An exposed strand and the face of a helix make different chemical demands: one offers backbone groups for hydrogen bonding, the other side chains to fit against. A nanobody meets both at this site on an HTH araC/xylS-type domain-containing protein from Hyphomicrobiales. Every structure here is a computed model, and every binding outcome is predicted rather than measured.

The target sequence is: MRAGRSAQIVIVDCREPIHDKHGRAKLSPEPVKLALVLEESLDRQAVFSNGYSDYLLWPLTEQEVLRRLTACIVQFAQRSTPPFFSADPIVQNSCSLLAQRVDQQITLVELARMVGTNRTTLTTRFETSFGCGPMTWLRRYRMTEAADRLRNGHESIGKVAESFSYENSNNFSTAFKAFHGLSPLRYRKMIRRREKPA

The starting nanobody is: DVQLVESGGGLVQAGGSLRLSCAASGFTFTALYDYWGRQAPGKGREWVSGIIVINDFTAYASSVKGRFTISRDNAKNTLYLQMNNLKPEDTALYYCARLVFDPSELAVYTYWGQGTQVTVSS

Folding the sequences together gives this model.
């Protein structure tokens, strides 16, 4: 196979408030497009009506751009793979128990006992199924479910943090930002803006 | 020059294991997402496994889940694919790919390498 590259996400400069520029026919669905806009010129409905998936505000900072682009890629990656399922009965039973207990602390020893095995066997089977141990799986599951909770609900960030066994909202926000690239508050604001284009 | 170079492929019997490596070089911009794809003879490209750089979230195609493990070594700028319990249907050209933001072009590009051949005999 020949090495190469192709554009996956295009950021279109829309800082000038005139009509769509030349070549503004709707693009194919393969490239994701983000509109670069001035805050004072932002029209969210127009952004989404013109086929952009999101927008970036000028002036850009490197950290905010990377975080917003990572959020787009997280959505893409999550849609292209089934989450958190295993055909191994011990692993699947463990996943079910962990999912029922996202709001509780549980040790690897307790989990292994509940499914009738030992820590070493359980860890090895999780590595085979998911490429990570059970406690890492639980952390990833919590972050994914927290994002869904933020998207679909109106709970405070602190309440969501408690729901996933975080002792305080600062620890939750740090973990969420590390996992999703955006703070919980910014993630919710981003989703609310995309839900309002109509 | 930006390069992705795959290695570690070869001939292996069913039930065996291989570890693929992808060495990245020449990248001056931030990586966002690394993944492995494969292309079997006479078939289209299939996404196999990916890892999100900022948070290490990993995902797998259902056909390889539980058998393959993706990982990164940031110090060596290298992506890995550990392949266990290999099956004849895993026979393919395996390639790595990287999504990179290029601020000078205001675009995210996917780069891919030439691939490394994996052949699993029955």
């Amino acid at each position: 196979m020949r090495a190469g590259r192709s554009a996956q996400i295009v950021i279109v400069d829309c800082r000038e408030p005139i009509h769509d520029k030349h070549g503004r026919a709707k693009l194919s669905p393969e490239p994701v497009k983000l509109a670069l806009v001035l805050e004072e010129s932002l029209d969210r409905q127009a952004v989404f009506s013109n086929g952009y998936s999101d927008y970036l505000l000028w002036p850009l900072t490197e950290q905010e751009v990377l975080r917003r682009l990572t959020a787009c890629i997280v959505q893409f990656a999550q849609r292209s793979t089934p989450p958190f399922f295993s055909a191994d009965p011990i692993v699947q039973n463990s996943c079910s128990l962990l999912a029922q207990r996202v709001d509780q602390q549980i040790t690897l020893v307790e989990l292994a006992r509940m499914v009738g095995t030992n820590r070493t066997t359980l860890t090895t089977r999780f590595e085979t199924s998911f490429g990570c141990g059970p406690m890492t799986w639980l952390r990833r599951y919590r972050m994914t479910e927290a994002a869904d909770r933020l998207r679909n609900g109106h709970e405070s960030i602190g309440k969501v943090a408690e729901s996933f066994s975080y002792e305080n909202s600062n620890n939750f926000s740090t973990a969420f930002k590390a996992f999703h690239g955006l703070s919980p508050l910014r993630y919710r604001k981003m989703i609310r803006r995309r839900e309002k284009p109509a | 020059d930006v390069q992705l170079v795959e290695s570690g492929g070869g001939l292996v019997q069913a039930g065996g294991s291989l570890r693929l490596s992808c060495a990245a070089s020449g990248f001056t911009f931030t990586a966002l997402y690394d993944y492995w794809g494969r292309q079997a003879p006479g078939k289209g490209r299939e996404w196999v496994s990916g890892i999100i750089v900022i948070n290490d979230f990993t995902a797998y195609a259902s056909s390889v889940k539980g058998r393959f493990t993706i990982s990164r070594d940031n110090a060596k700028n290298t992506l890995y694919l550990q392949m266990n319990n290999l099956k004849p249907e895993d026979t393919a050209l395996y390639y790595c790919a990287r999504l990179v933001f290029d601020p000078s072009e205001l675009a995210v590009y996917t780069y891919w390498g030439q691939g490394t051949q994996v052949t699993v005999s029955s």

Numbering runs sequentially along each chain, with no antibody scheme. At the start, the binder's CDR3 pairs its backbone with the target strand G4 to I11, while binder L32, Y33 and F101 lie against the helix carrying target L69 and I73. Each variant is made from the template, meaning the best design so far.

Is L106G likely to hurt the interaction with the target? Yes, it is predicted to hurt, and the template stays. In CDR3, L106 forms a backbone hydrogen bond with target I11 and rests its side chain on the same residue. The glycine variant has no reliably modelled pose. Glycine removes the nonpolar contact and loosens the backbone, and either could explain the loss.

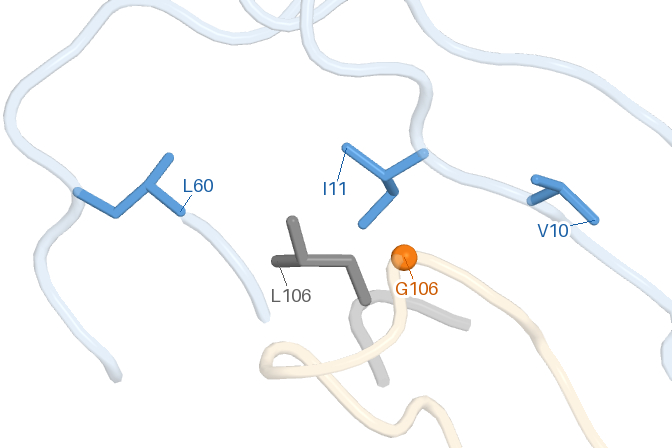
L106G, laid onto the template's pose near target V10, I11 and L60, with the old residue gray, the new one orange and the target's residues blue. In every panel, a dashed line is a polar contact in that particular model; the text follows the consensus of the predictions, so the two can differ.

Does V108L hurt or help binding? It hurts, by prediction. This CDR3 valine bonds to the backbone of target Q8 and I9 and touches both I9 and L69, bridging strand and helix. With leucine, the binder's placement becomes uncertain. Since both residues are nonpolar, size or shape is the likely problem.

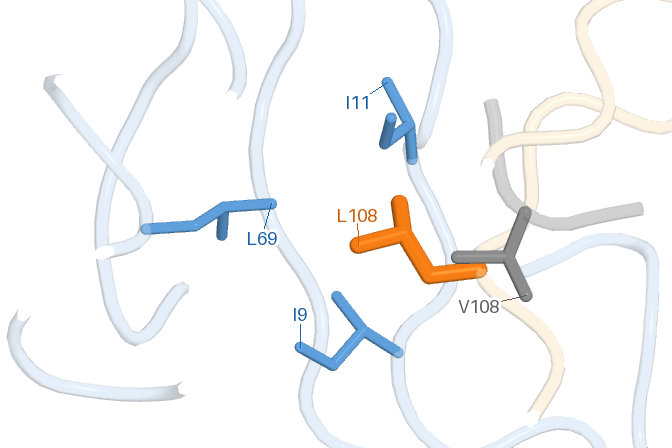
V108L with target I9, I11 and L69.

Where does the A107S variant land relative to the template? Below it in predicted binding. A107, also in CDR3, only grazes target I9 and V10, and the serine variant gives no dependable pose. Such faint contacts do not explain the drop.

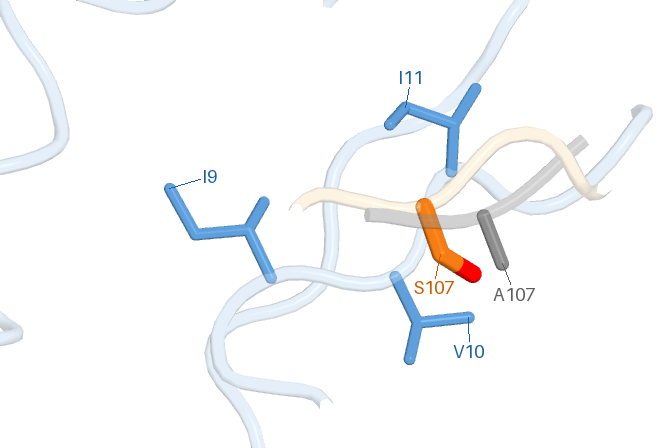
A107S beside target I9, V10 and I11.

Does the T110L variant lose or gain affinity? It gains predicted affinity and becomes the template. In CDR3, T110 hydrogen-bonds to target Q8 and pairs its backbone with target S6. Leucine keeps the backbone bond and trades the polar link for packing against Q8. The pose also shifts, bringing binder F29 against target E62 and V65, so the benefit may not be entirely local.

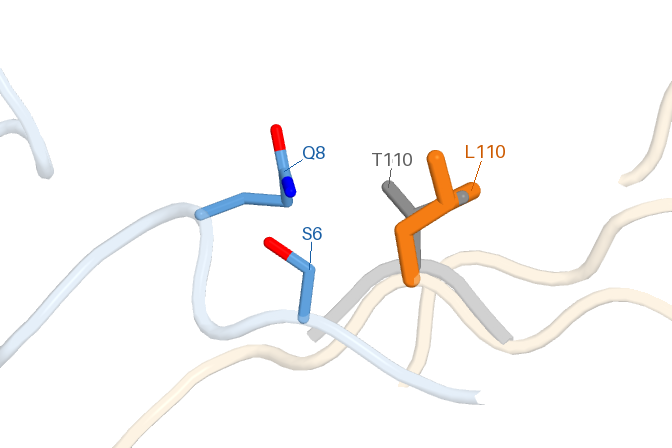
T110L near target S6 and Q8, with the old binder laid onto the new pose.

Would you expect A59T to hurt the interaction? Yes, the prediction is weaker binding, so alanine stays. A59 in CDR2 has no lasting contact with the target, and threonine merely brushes target Q78. Elsewhere, binder S62 gains a backbone hydrogen bond to target N152, but binder F29 loses its new contacts, which suggests an indirect cost.

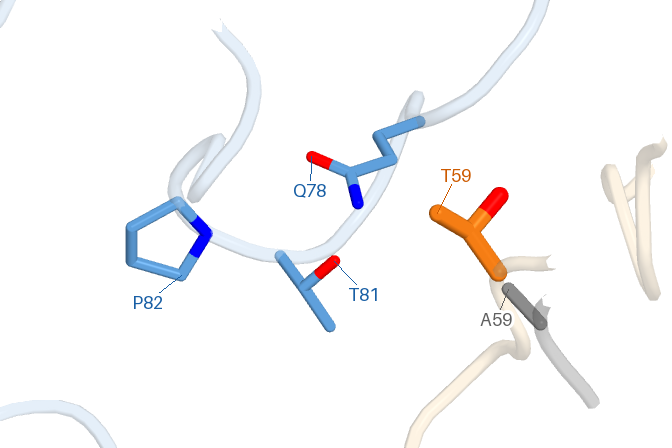
A59T with target Q78, T81 and P82.

Does L110S help binding or hurt it? It is predicted to hurt. Serine is too short to reproduce leucine's packing against target Q8, and no trustworthy pose emerges. Serine could in principle make the same backbone bond to target S6, so the side chain appears to matter in its own right.

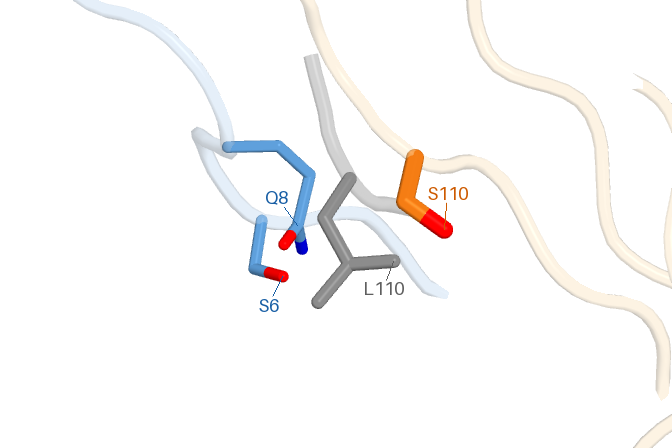
L110S beside target S6 and Q8.

Where does L106D fall against the template? Far below it in predicted binding. In this template, L106 holds target I11 through a backbone hydrogen bond, whereas the aspartate variant cannot be placed with confidence. A charge is costly to strip of water beside nonpolar residues. Together with the glycine result, this suggests that the position prefers a hydrophobic side chain.

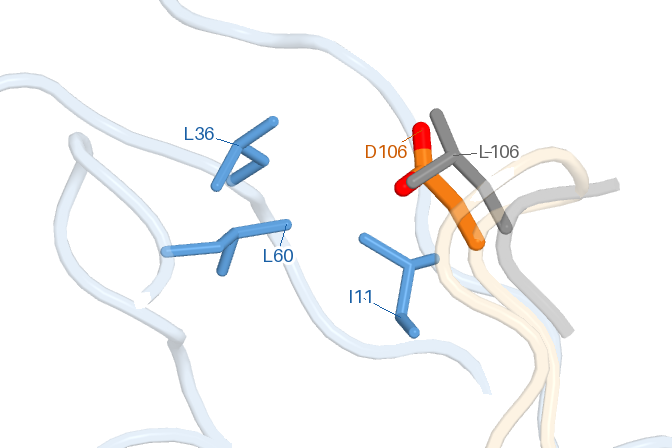
L106D, laid onto the template's pose, with target I11, L36 and L60.

Is affinity lost or gained with I54L? Predicted affinity rises, and this variant is the new template. The CDR2 residue lies against target L66 on the helix both before and after the change. Moving the side chain's branch one carbon outward may improve the fit, though the unchanged partner leaves the reason open.

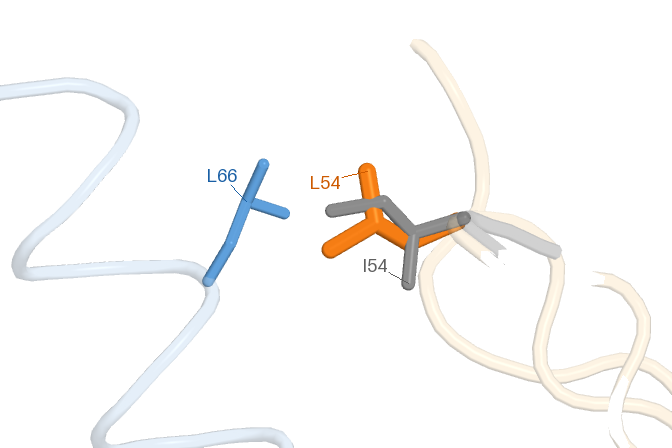
I54L beside target L66, with the old binder laid onto the new pose.

Is L110Q likely to harm the interaction? Yes, the predicted harm is large. L110 now nestles against target Q8, S80 and T81 while keeping its backbone bond to target S6. The glutamine variant finds no convincing pose. Glutamine has enough length to reach these neighbours, so its polar amide is probably a poor substitute for leucine's hydrocarbon tip.

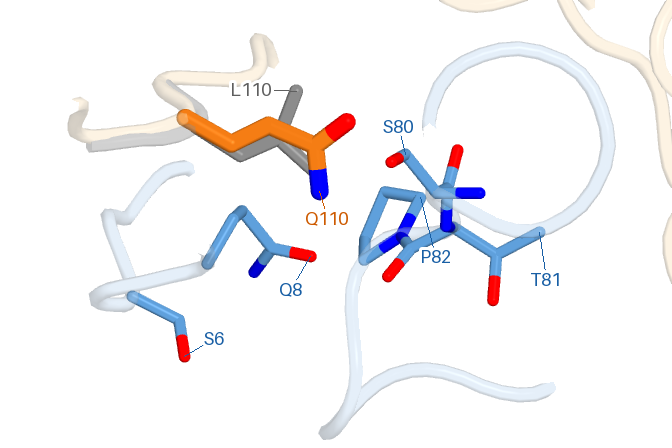
L110Q, laid onto the template's pose, with target S6, Q8, S80, T81 and P82.

Does V100T+L110Q hurt or help? It hurts predicted binding greatly, and neither change is kept. V100 in CDR3 has no consistent target partner, while L110 has the contacts just described, and the variant's pose is unresolved. L110Q alone already causes a large drop, so the pair says little about V100T.

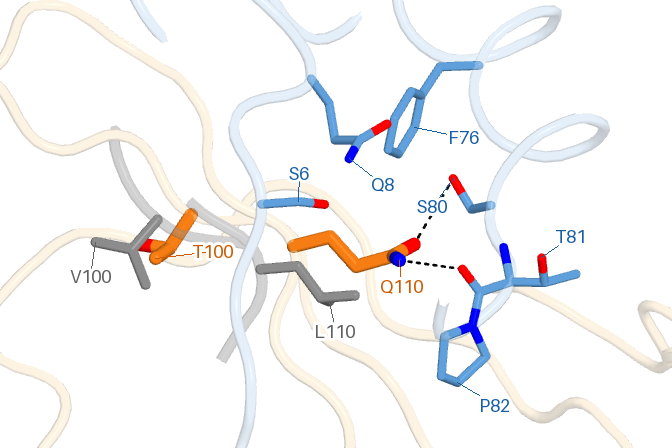
V100T+L110Q with target S6, Q8, F76, S80, T81 and P82.

Where does I52T+L99Y land relative to the template? Far above it in predicted binding, and both changes are carried forward. In CDR3, L99 touches only target Q8. Tyrosine keeps that contact, reaches target I73 and F76, and hydrogen-bonds to target S80, as suits a broad ring with a polar tip. In CDR2, T52 settles against target T70, which isoleucine only skims.

Elsewhere, binder V2 gains a backbone bond with target A3, and binder L93 and F101 meet target A87 and L66, respectively. Binder Y95 and W112 give up contacts with the target's first residues. The tyrosine is a tempting explanation, but neither change is tested alone, so the credit belongs to the pair.

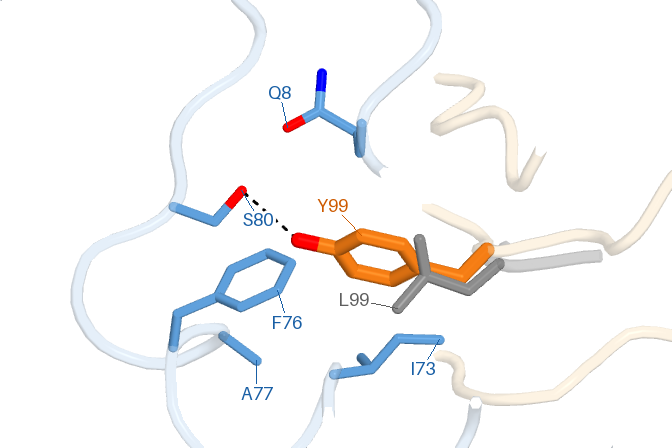
L99Y with target Q8, I73, F76, A77 and S80.

Does the Y111H variant gain or lose affinity? It loses a great deal of predicted affinity. Y111 in CDR3 lies against target A3 and R5 and hydrogen-bonds to R5, while histidine retains only the packing with R5. The pose shifts, and despite some new contacts with target M1 and R2, binder V2 and Q39 lose their bonds to target A3 and A87. Tyrosine's longer reach may anchor this end of the strand.

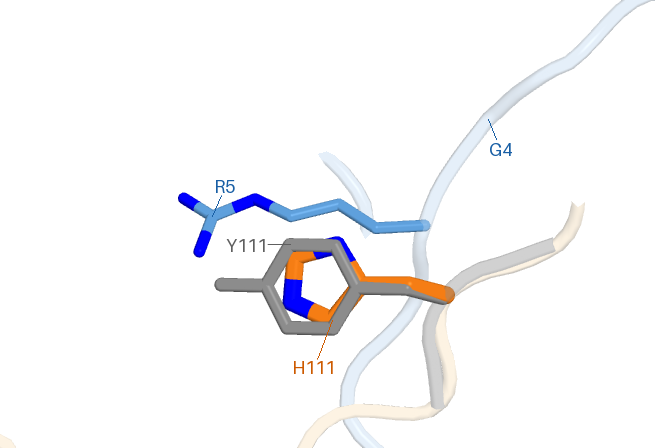
Y111H near target G4 and R5, with the old binder laid onto the new pose.

Should we expect L110N to hurt the interaction? Yes, severely, according to the prediction. Leucine packs against target Q8 and bonds to the backbone of target S6, but asparagine leaves the complex without a reliable arrangement. As with serine and glutamine, a polar side chain seems unable to replace that packing.

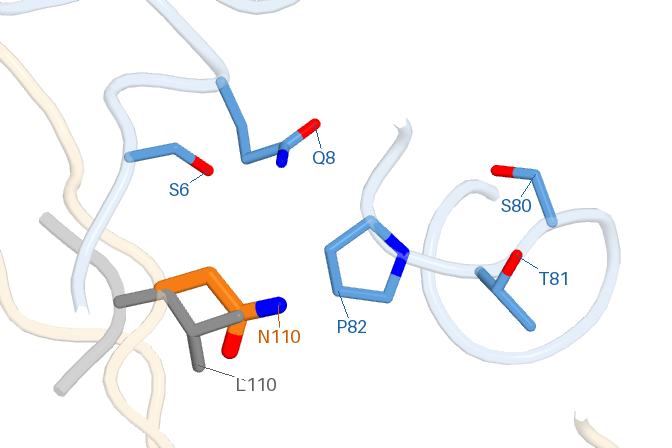
L110N with target S6, Q8, S80, T81 and P82.

Is V108W a help or a hindrance to binding? It is predicted to be a major hindrance. Valine sits against target I9 and L69 with its backbone paired to the strand, and the tryptophan variant yields no credible pose. Since leucine also loses here, the space between strand and helix is probably too tight for larger residues.

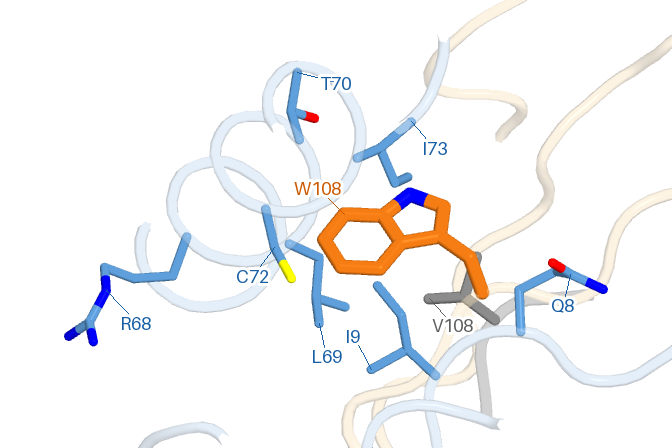
V108W, laid onto the template's pose, among target residues including Q8, I9, L69 and I73.

Where does L110I stand against the template? Below it in predicted binding, so leucine stays. Isoleucine preserves the backbone bond to target S6 and the contact with Q8, and adds packing against S6. Binder W47 and V108 also gain helix contacts, but binder R45 loses its hydrogen bonds to target T81 and P82 and its contact with F130. Shape apparently matters here as well as hydrophobicity, perhaps through its effect on the surrounding interface.

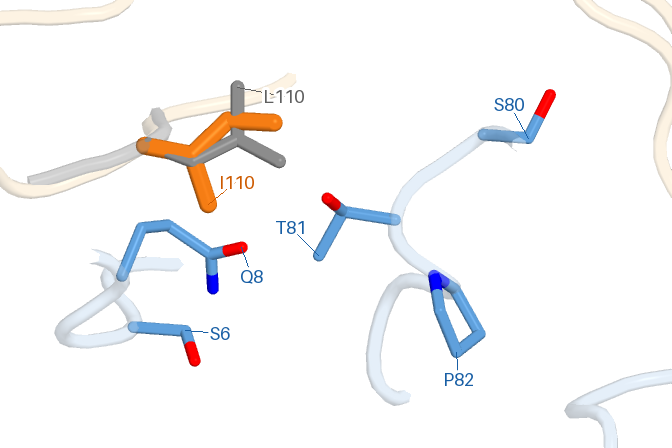
L110I with target S6, Q8, S80, T81 and P82.

The best design overall carries I52T+I54L+L99Y+T110L. It is predicted to bind far better than the starting nanobody, and its interface is modelled with confidence.

Its sequence is: DVQLVESGGGLVQAGGSLRLSCAASGFTFTALYDYWGRQAPGKGREWVSGITVLNDFTAYASSVKGRFTISRDNAKNTLYLQMNNLKPEDTALYYCARYVFDPSELAVYLYWGQGTQVTVSS

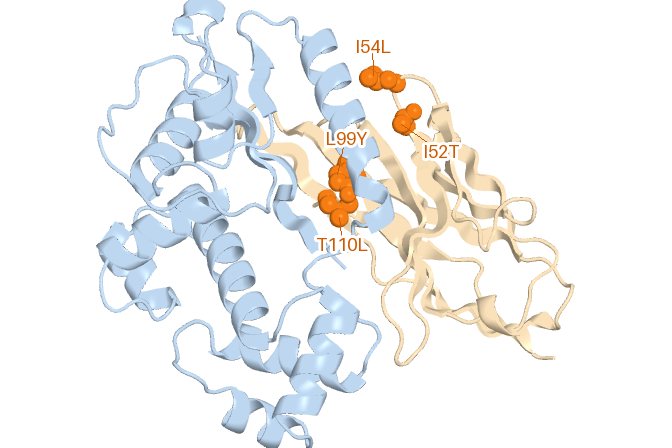
The whole final complex, with the target pale blue, the binder pale orange and the side chains that differ from the start as orange spheres.

The predictions favor a binder that pairs its backbone with the target strand through positions 106, 108, 110 and 112. Along that stretch, they favor hydrophobic leucine at 106, compact valine at 108, leucine in particular at 110, and tyrosine at 111 to hydrogen-bond with target R5. Against the helix, they favor leucine at 54 and the combination of a small threonine at 52 with an aromatic tyrosine at 99. Binder L32, Y33 and F101 also cover the helix, and framework R45 and W112 engage the target loop beyond it, though no variant tests these residues.

The changes to avoid, on these predictions, are glycine or a negative charge at 106, extra bulk at 108, polar or beta-branched residues at 110, and histidine at 111. Even alanines that hardly meet the target, at 59 and 107, fare better than the hydroxyl-bearing replacements tried.